The target was a histidine phosphatase family protein.

Target sequence: MTAGIVRYLTHPQVQIDPDVPVPQWGLSPVGRARTETLVQAPWLANTTQIISSGERKAVETAGIIAGPLGIMIEIRAAMHENDRSATGFLKPAEFEQVADRFFAEPHLSVRGWERAVDAQARIVREVEAVLARDRHGDVLFVGHGAVGTLLLCHYAGHPINRVHDQPAGGGHCFALARQDRSILHAWCRMEEIAS

Starting minibinder sequence: SLAAKLVKKLRENGIEAEELSDDSIEVTIRGVRIPISIGDKLPLRIVSEDGDEPLDVEISIEKDDDGIATFRLRIGDKEIIIEVPDDDN

Predicted structure:
């Protein structure tokens, strides 16, 4: 029986650069500043594992948090965002239309994107592989909005639906009890995480 | 830039790398793109999708008082060291 709190944190604002592939985008100055406010947050004192996706923005977010704690970051390549490589960069209005369909039609490969059901299975598998370990303390996962919402839907027992998506700006966290996977809270701003 | 010189040397040594800014690079290890800036030290464990054994690595870039930038990649008891001078031209 392993106690503790499991937190899933999405990376905050990224520096958008149309001339650079999306996976190579890093945190914006705003995103970095928001992440830096967490360095002294009381809840981090109980965190003993930090796991990140392999995407630049998530690694940067995890690195800022992990540095002061002296904790090794575990990078799990399969924690990546839903694979959108079939379309590349989409202008905001077009992106939102495709994202709406991605969640609304989870068994369909919309515009060649990874299916939502496949992305959900992938992220659940990665999280459960970490939680299967007999490790004490709280666990912090650092990842992405779409797979994060799919993960939330899974643990909350919701059908996949975009209504459960995080608010704008990224940098949001949901938490579950490690022992029984019950939801402790849905998306809240990372600056508002309680001990 | 030191970042550009580092990337060139890293590529010459078979390490996949790209320049991100004048003082930061991206290194790819087992398909994971890892951003690192001059002055950073990152202890990492990389778990790939294909079930390979997890890889414990440490990546650092240090710049000494003479302006020499040193990239270090430590994997187990092996270490790759790449040095670039600031003004060797």
């Amino acid at each position: 029986m392993t106690a503790g709190i499991v937190r899933y944190l999405t990376h905050p604002q990224v520096q958008i650069d149309p001339d650079v592939p999306v996976p190579q985008w890093g945190l914006s100055p705003v995103g970095r500043a928001r992440t830096e406010t967490l360095v002294q947050a009381p809840w981090l004192a109980n965190t003993t594992q930090i796991i990140s996706s392999g995407e630049r923005k998530a690694v940067e977010t995890a690195g800022i948090i992990a540095g002061p704690l002296g904790i090794m970051i575990e990078i799990r390549a399969a924690m990546h965002e839903n694979d959108r490589s079939a379309t590349g960069f989409l202008k905001p209005a077009e992106f939102e239309q495709v994202a709406d369909r991605f969640f609304a039609e989870p068994h369909l490969s919309v515009r060649g994107w990874e299916r939502a059901v496949d992305a959900q299975a992938r992220i659940v598998r990665e999280v459960e592989a970490v939680l299967a370990r007999d490790r004490h303390g709280d666990v912090l996962f650092v990842g992405h909005g779409a797979v994060g919402t799919l993960l939330l839907c899974h643990y909350a027992g919701h059908p996949i639906n975009r209504v459960h998506d995080q608010p704008a700006g990224g940098g949001h966290c949901f938490a579950l009890a490690r022992q029984d996977r019950s939801i402790l809270h849905a998306w809240c701003r990372m600056e508002e995480i309680a001990s | 830039s030191l970042a550009a010189k580092l990337v060139k040397k890293l590529r010459e040594n078979g390490i996949e790398a790209e320049e991100l800014s004048d003082d930061s690079i991206e290194v790819t290890i087992r398909g994971v793109r890892i951003p690192i800036s001059i002055g950073d030290k990152l202890p990492l464990r990389i778990v790939s999708e294909d079930g390979d054994e997890p890889l414990d690595v440490e990546i650092s870039i240090e710049k000494d008082d003479d302006g020499i930038a040193t990239f270090r990649l430590r994997i187990g008891d092996k270490e790759i060291i790449i040095e670039v001078p600031d003004d060797d031209n």

All structures and outcomes here were computed, and none was tested by experiment.

Step 1, E18D + R45S + V47I, was predicted to be neutral, so the starting design remained the current lead. Binder positions 45, on strand 4, and 47, in the following loop, kept their backbone hydrogen bonds to target I73, I75 and A77. Serine lost the arginine's contact with target E74, while binder I46 gained one with target I75. Position 18 stayed off the interface.

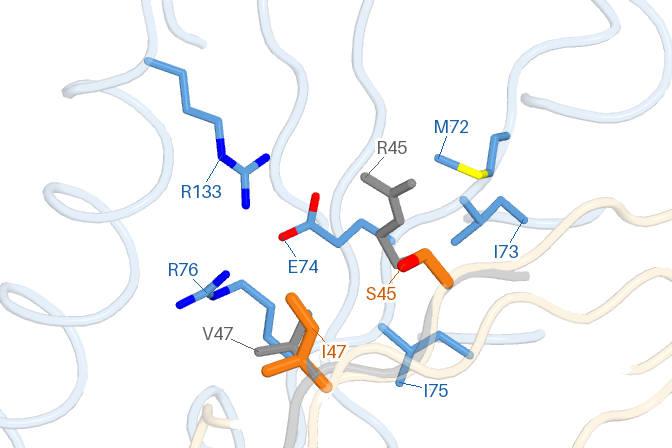
V47I and R45S near target M72 to R76, with old side chains in gray, new ones in orange and target residues in blue. Here and below, any dashes link polar atoms that lie close in one sampled model; a bond that most other predictions lack is treated as absent in the text.

In step 2, E18Q + P35E + R45H was predicted to be strongly deleterious and was dropped. The binder could no longer be placed reliably, leaving no new contacts to inspect. Its P35, on strand 3, had rested against target R56, V59 and E60. A glutamate there might have been repelled by E60, but the substitutions were not tested separately.

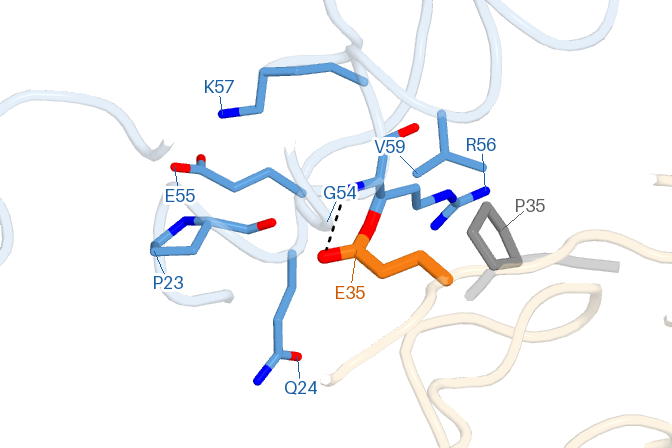
P35E with target Q24, G54, R56 and V59.

Step 3 tried L20F + L44V + S48N, with a neutral prediction, and was not kept. On strand 1, phenylalanine met target R56 as leucine had. The shorter valine on strand 4 held target I75 but lost I73, and loop position 48 still only grazed target A77.

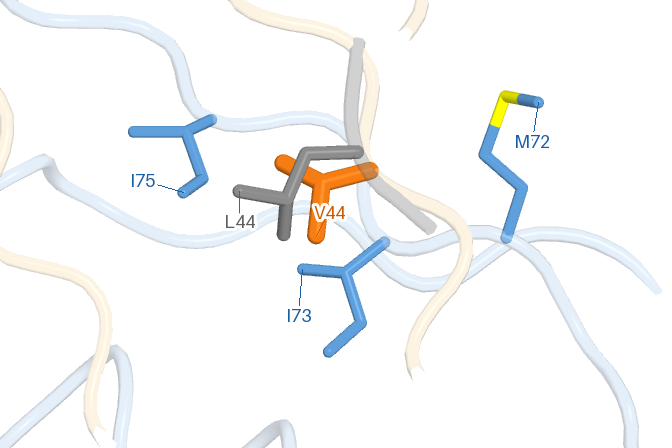
L44V with target M72, I73 and I75.

R33G, in step 4, was predicted to be beneficial and became the current lead. The strand 3 arginine had brushed target Q24, G54, R56 and V59, whereas glycine brushed only V59. Binder L44 also lost its contact with target I75. Removing a long, loosely held side chain may have helped, but the contacts did not explain the gain.

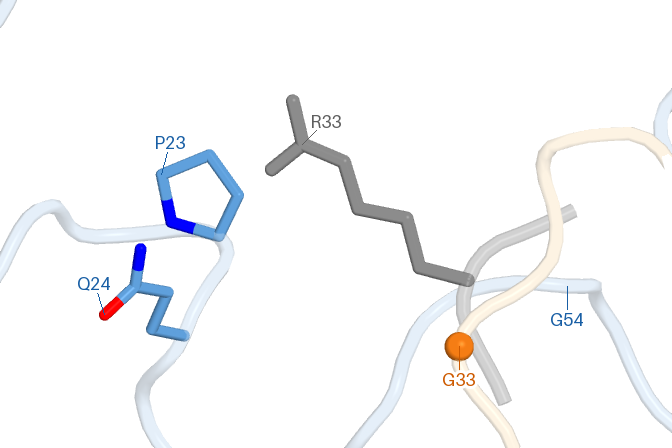
R33G with target P23, Q24 and G54.

For L44Q, step 5, the prediction was strongly deleterious, and leucine stayed. It had lain against target I73, and with glutamine no dependable binding arrangement emerged. Since valine had been tolerated, this strand 4 position probably needed a nonpolar side chain to face the target's isoleucines.

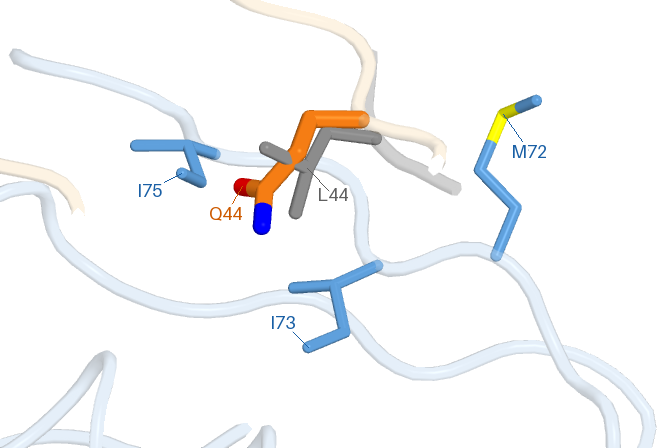
L44Q with target M72, I73 and I75.

Step 6, V47D, was predicted to be strongly deleterious and was set aside. Valine had leaned on target E74 and R76. Aspartate kept the backbone bonds to target I75 and A77 and formed a salt bridge with R76, but brought its negative charge close to E74. In this background, repulsion and lost packing may have outweighed the new ion pair.

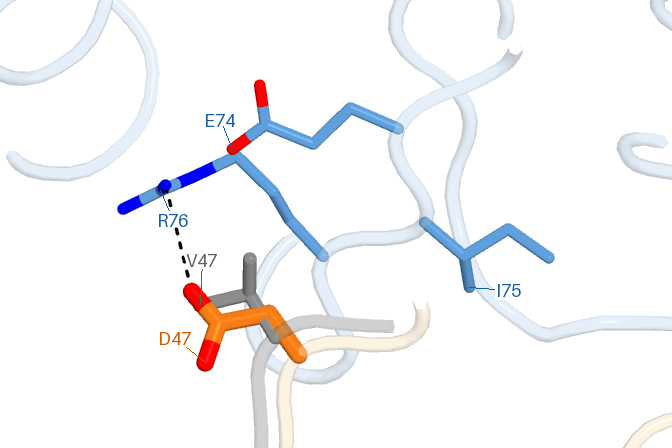
V47D with target E74, I75 and R76.

Step 7 introduced P43R, which was predicted to be beneficial and joined R33G in the current lead. Like proline, the strand 4 arginine lay against target M72 and made a backbone bond with I73, but it also hydrogen-bonded to the backbone of target G70. That extra anchor plausibly helped, although nearby packing shifted too. Binder L42 reached target G63, and binder L44 and I46 reached I75, while binder V32, L44 and R45 lost target G54, I73 and E74, respectively.

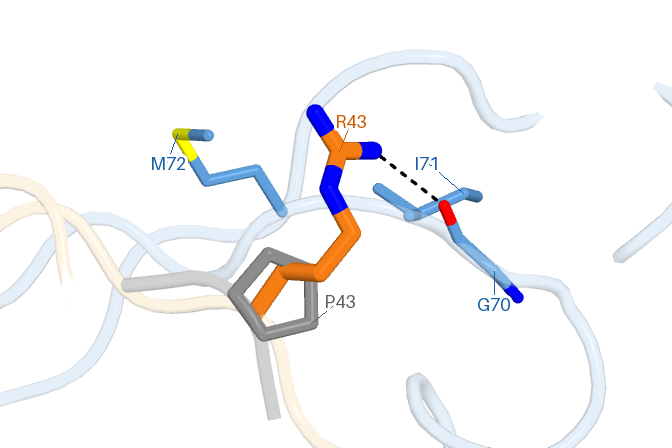
P43R with target G70, I71 and M72.

The prediction for step 8, V47R, was neutral, and valine was retained. Arginine kept the backbone bond to target I75 and formed a salt bridge with E74, but approached the target's positive R76 and R133. Attraction and repulsion may have roughly cancelled on this patch of mixed charge.

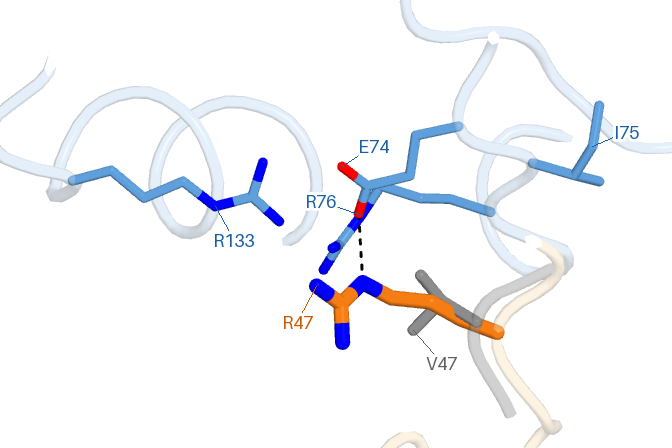
V47R with target E74, I75, R76 and R133.

In step 9, S37A + L42F + D56L was predicted to be deleterious and was not carried forward. Alanine lost the serine's faint contact with target R32, and phenylalanine sat on target G63 as leucine had. Binder L56, on strand 5, settled against target M72, and binder R45 gained packing and a salt bridge with target E74. These mostly added contacts did not account for the decline.

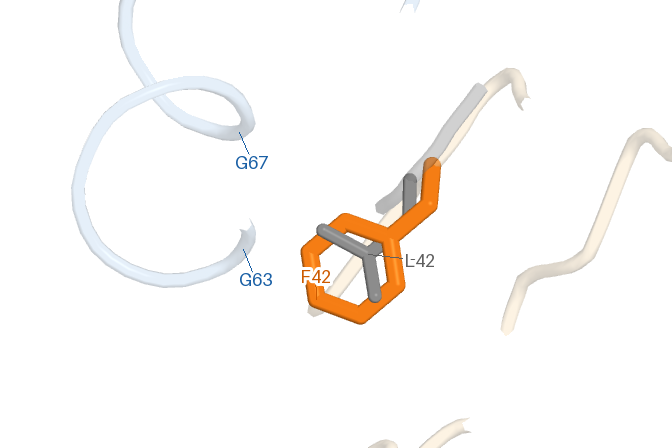
L42F with target G63 and G67.

E16D + V47I + E49P, step 10, came out neutral in the prediction, leaving the current lead unchanged. All three lay in binder loops. Isoleucine kept the backbone bond to target I75 and packed against E74 and I75 instead of E74 and R76. Proline gave up the contact with target A77, which thus seemed dispensable, and position 16 made no lasting contact with either residue in place.

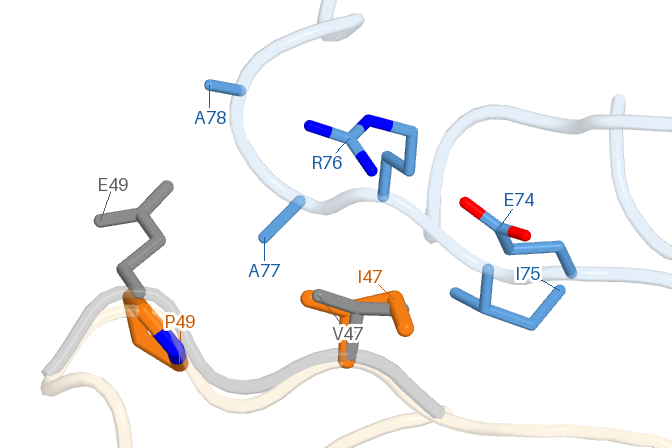
V47I and E49P with target E74 to A78.

Step 11 combined E26D + S37F + L42E, was predicted to be strongly deleterious, and was discarded. The strand 2 aspartate preserved the salt bridge to target R56, and phenylalanine made firmer contact with target R32. Glutamate at binder position 42, however, only skimmed target G63 and I73. Putting a charge where leucine had covered a helix glycine was a likely cause, though it was not isolated.

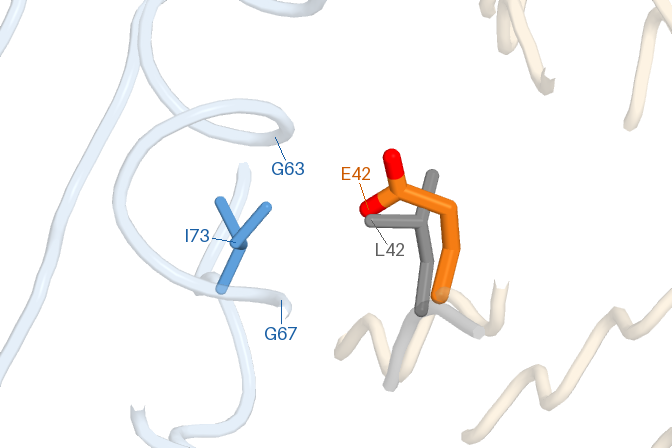
L42E with target G63, G67 and I73.

With E18Q + V32S + K41S in step 12, the predicted effect was strongly deleterious, and the current lead stood. On strand 3, serine barely reached target I75, against which valine had packed. Binder Q18 and S41 only grazed target R56 and G67, respectively. Contacts regained elsewhere, including a backbone bond from binder V47 to target A77, did not compensate, perhaps because I75 had lost nonpolar cover.

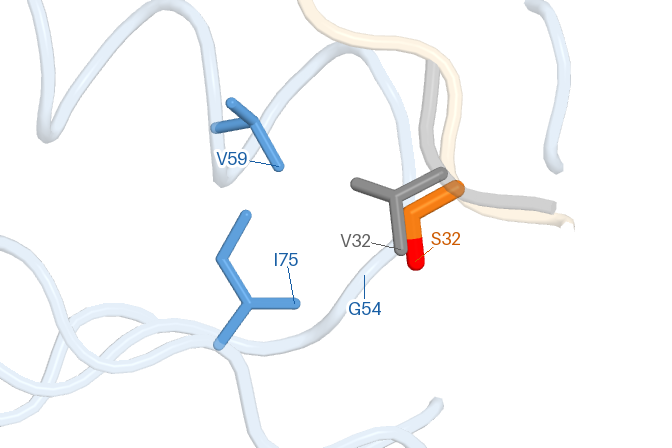
V32S with target G54, V59 and I75.

Step 13, L20I + I46E + D56N, was also predicted to be strongly deleterious and was rejected. Binder position 20 loosened its contact with target R56, position 56 stayed marginal to target M72, and L44 regained target I73. The strand 4 glutamate still lay against target I75, but holding a carboxylate against a hydrophobic side chain is usually costly, making I46E the main suspect.

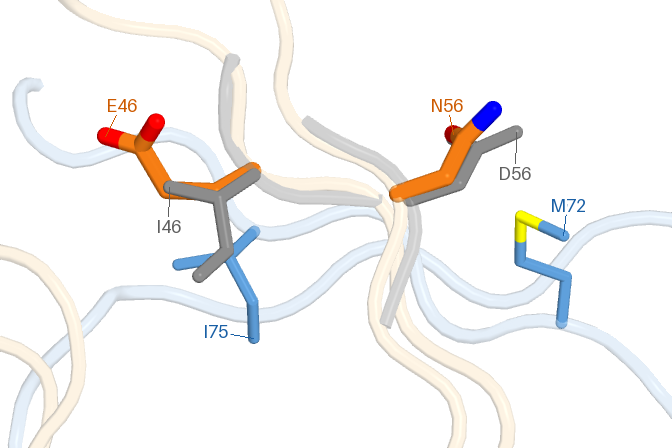
I46E and D56N with target M72 and I75.

In step 14, N13K + V47D + E49D was predicted to be neutral and was not adopted. Binder position 13, in helix 1, stayed off the interface, and D49 only brushed target A77 and A78. Binder D47 again paired with target R76 while lying near E74, yet the large penalty of step 6 was absent. The presence of P43R or the accompanying substitutions may have made the difference.

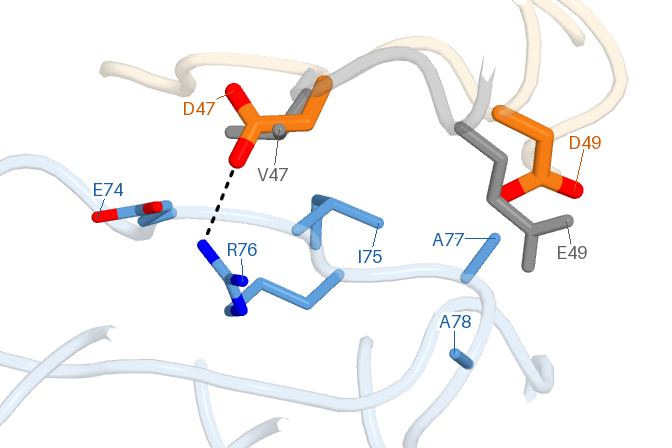
V47D and E49D with target E74 to A78.

Step 15 made G33R + V47D + F71L, which was predicted to be beneficial and became the current lead. The restored arginine now packed against target Q24 and R56, which it had merely grazed in the starting design. Aspartate repeated its salt bridge with target R76, and binder position 71, on strand 6, had no steady contact before or after. Binder V32 and P35 lost their packing on target I75 and V59, respectively. A better seated arginine was a plausible contributor, but no single substitution could be credited.

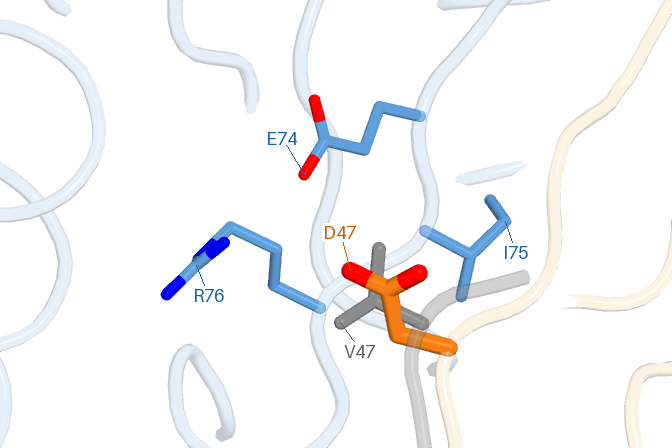
V47D with target E74, I75 and R76.

R33N, in step 16, was predicted to be deleterious, so arginine stayed. Asparagine kept the contact with target R56 but not Q24, and binder P35 lost its packing on R56. In this background, arginine's longer reach appeared to matter.

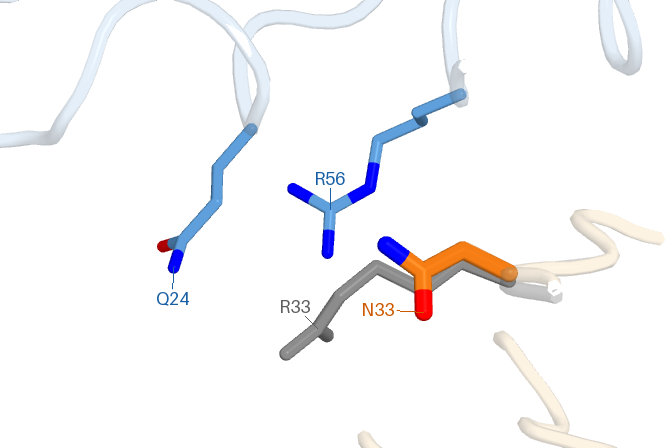
R33N with target Q24 and R56.

The best design overall came from step 15. It differed from the start by P43R + V47D + F71L, a combination predicted to be strongly beneficial, and its interface was modelled with confidence.

Final sequence: SLAAKLVKKLRENGIEAEELSDDSIEVTIRGVRIPISIGDKLRLRIDSEDGDEPLDVEISIEKDDDGIATLRLRIGDKEIIIEVPDDDN

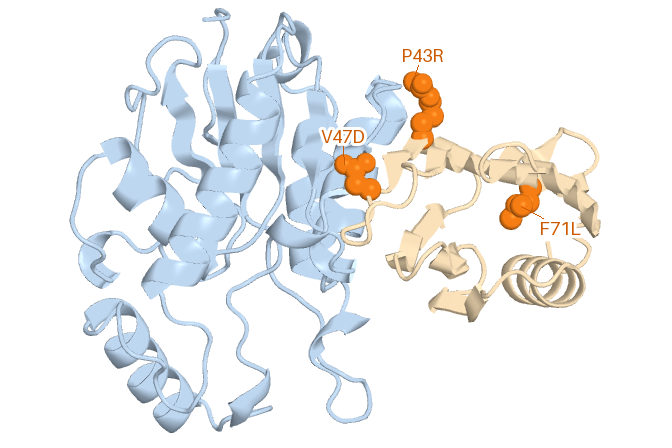
The final complex, with the target in pale blue, the binder in pale orange and side chains that differ from the start as orange spheres.

Overall, the predictions favored a binder whose positions 43, 45 and 47 paired backbone to backbone with target I73 and I75. Along that stretch they preferred arginine at 43, reaching target G70, and nonpolar side chains at 42, 44 and 46, covering target G63 and I75. A second patch centered on target R56, which was met by an acid at binder position 26, proline at 35 and arginine at 33, the last apparently useful only when well seated.

The predictions disfavored glutamine at binder position 44. They also disfavored combinations carrying glutamate at 35, 42 or 46 or serine at 32, although none of those substitutions was tried alone. Binder position 49 appeared permissive. Position 47, facing both E74 and R76 of the target, accepted valine, isoleucine or arginine, while aspartate was tolerated only in later combinations that included P43R.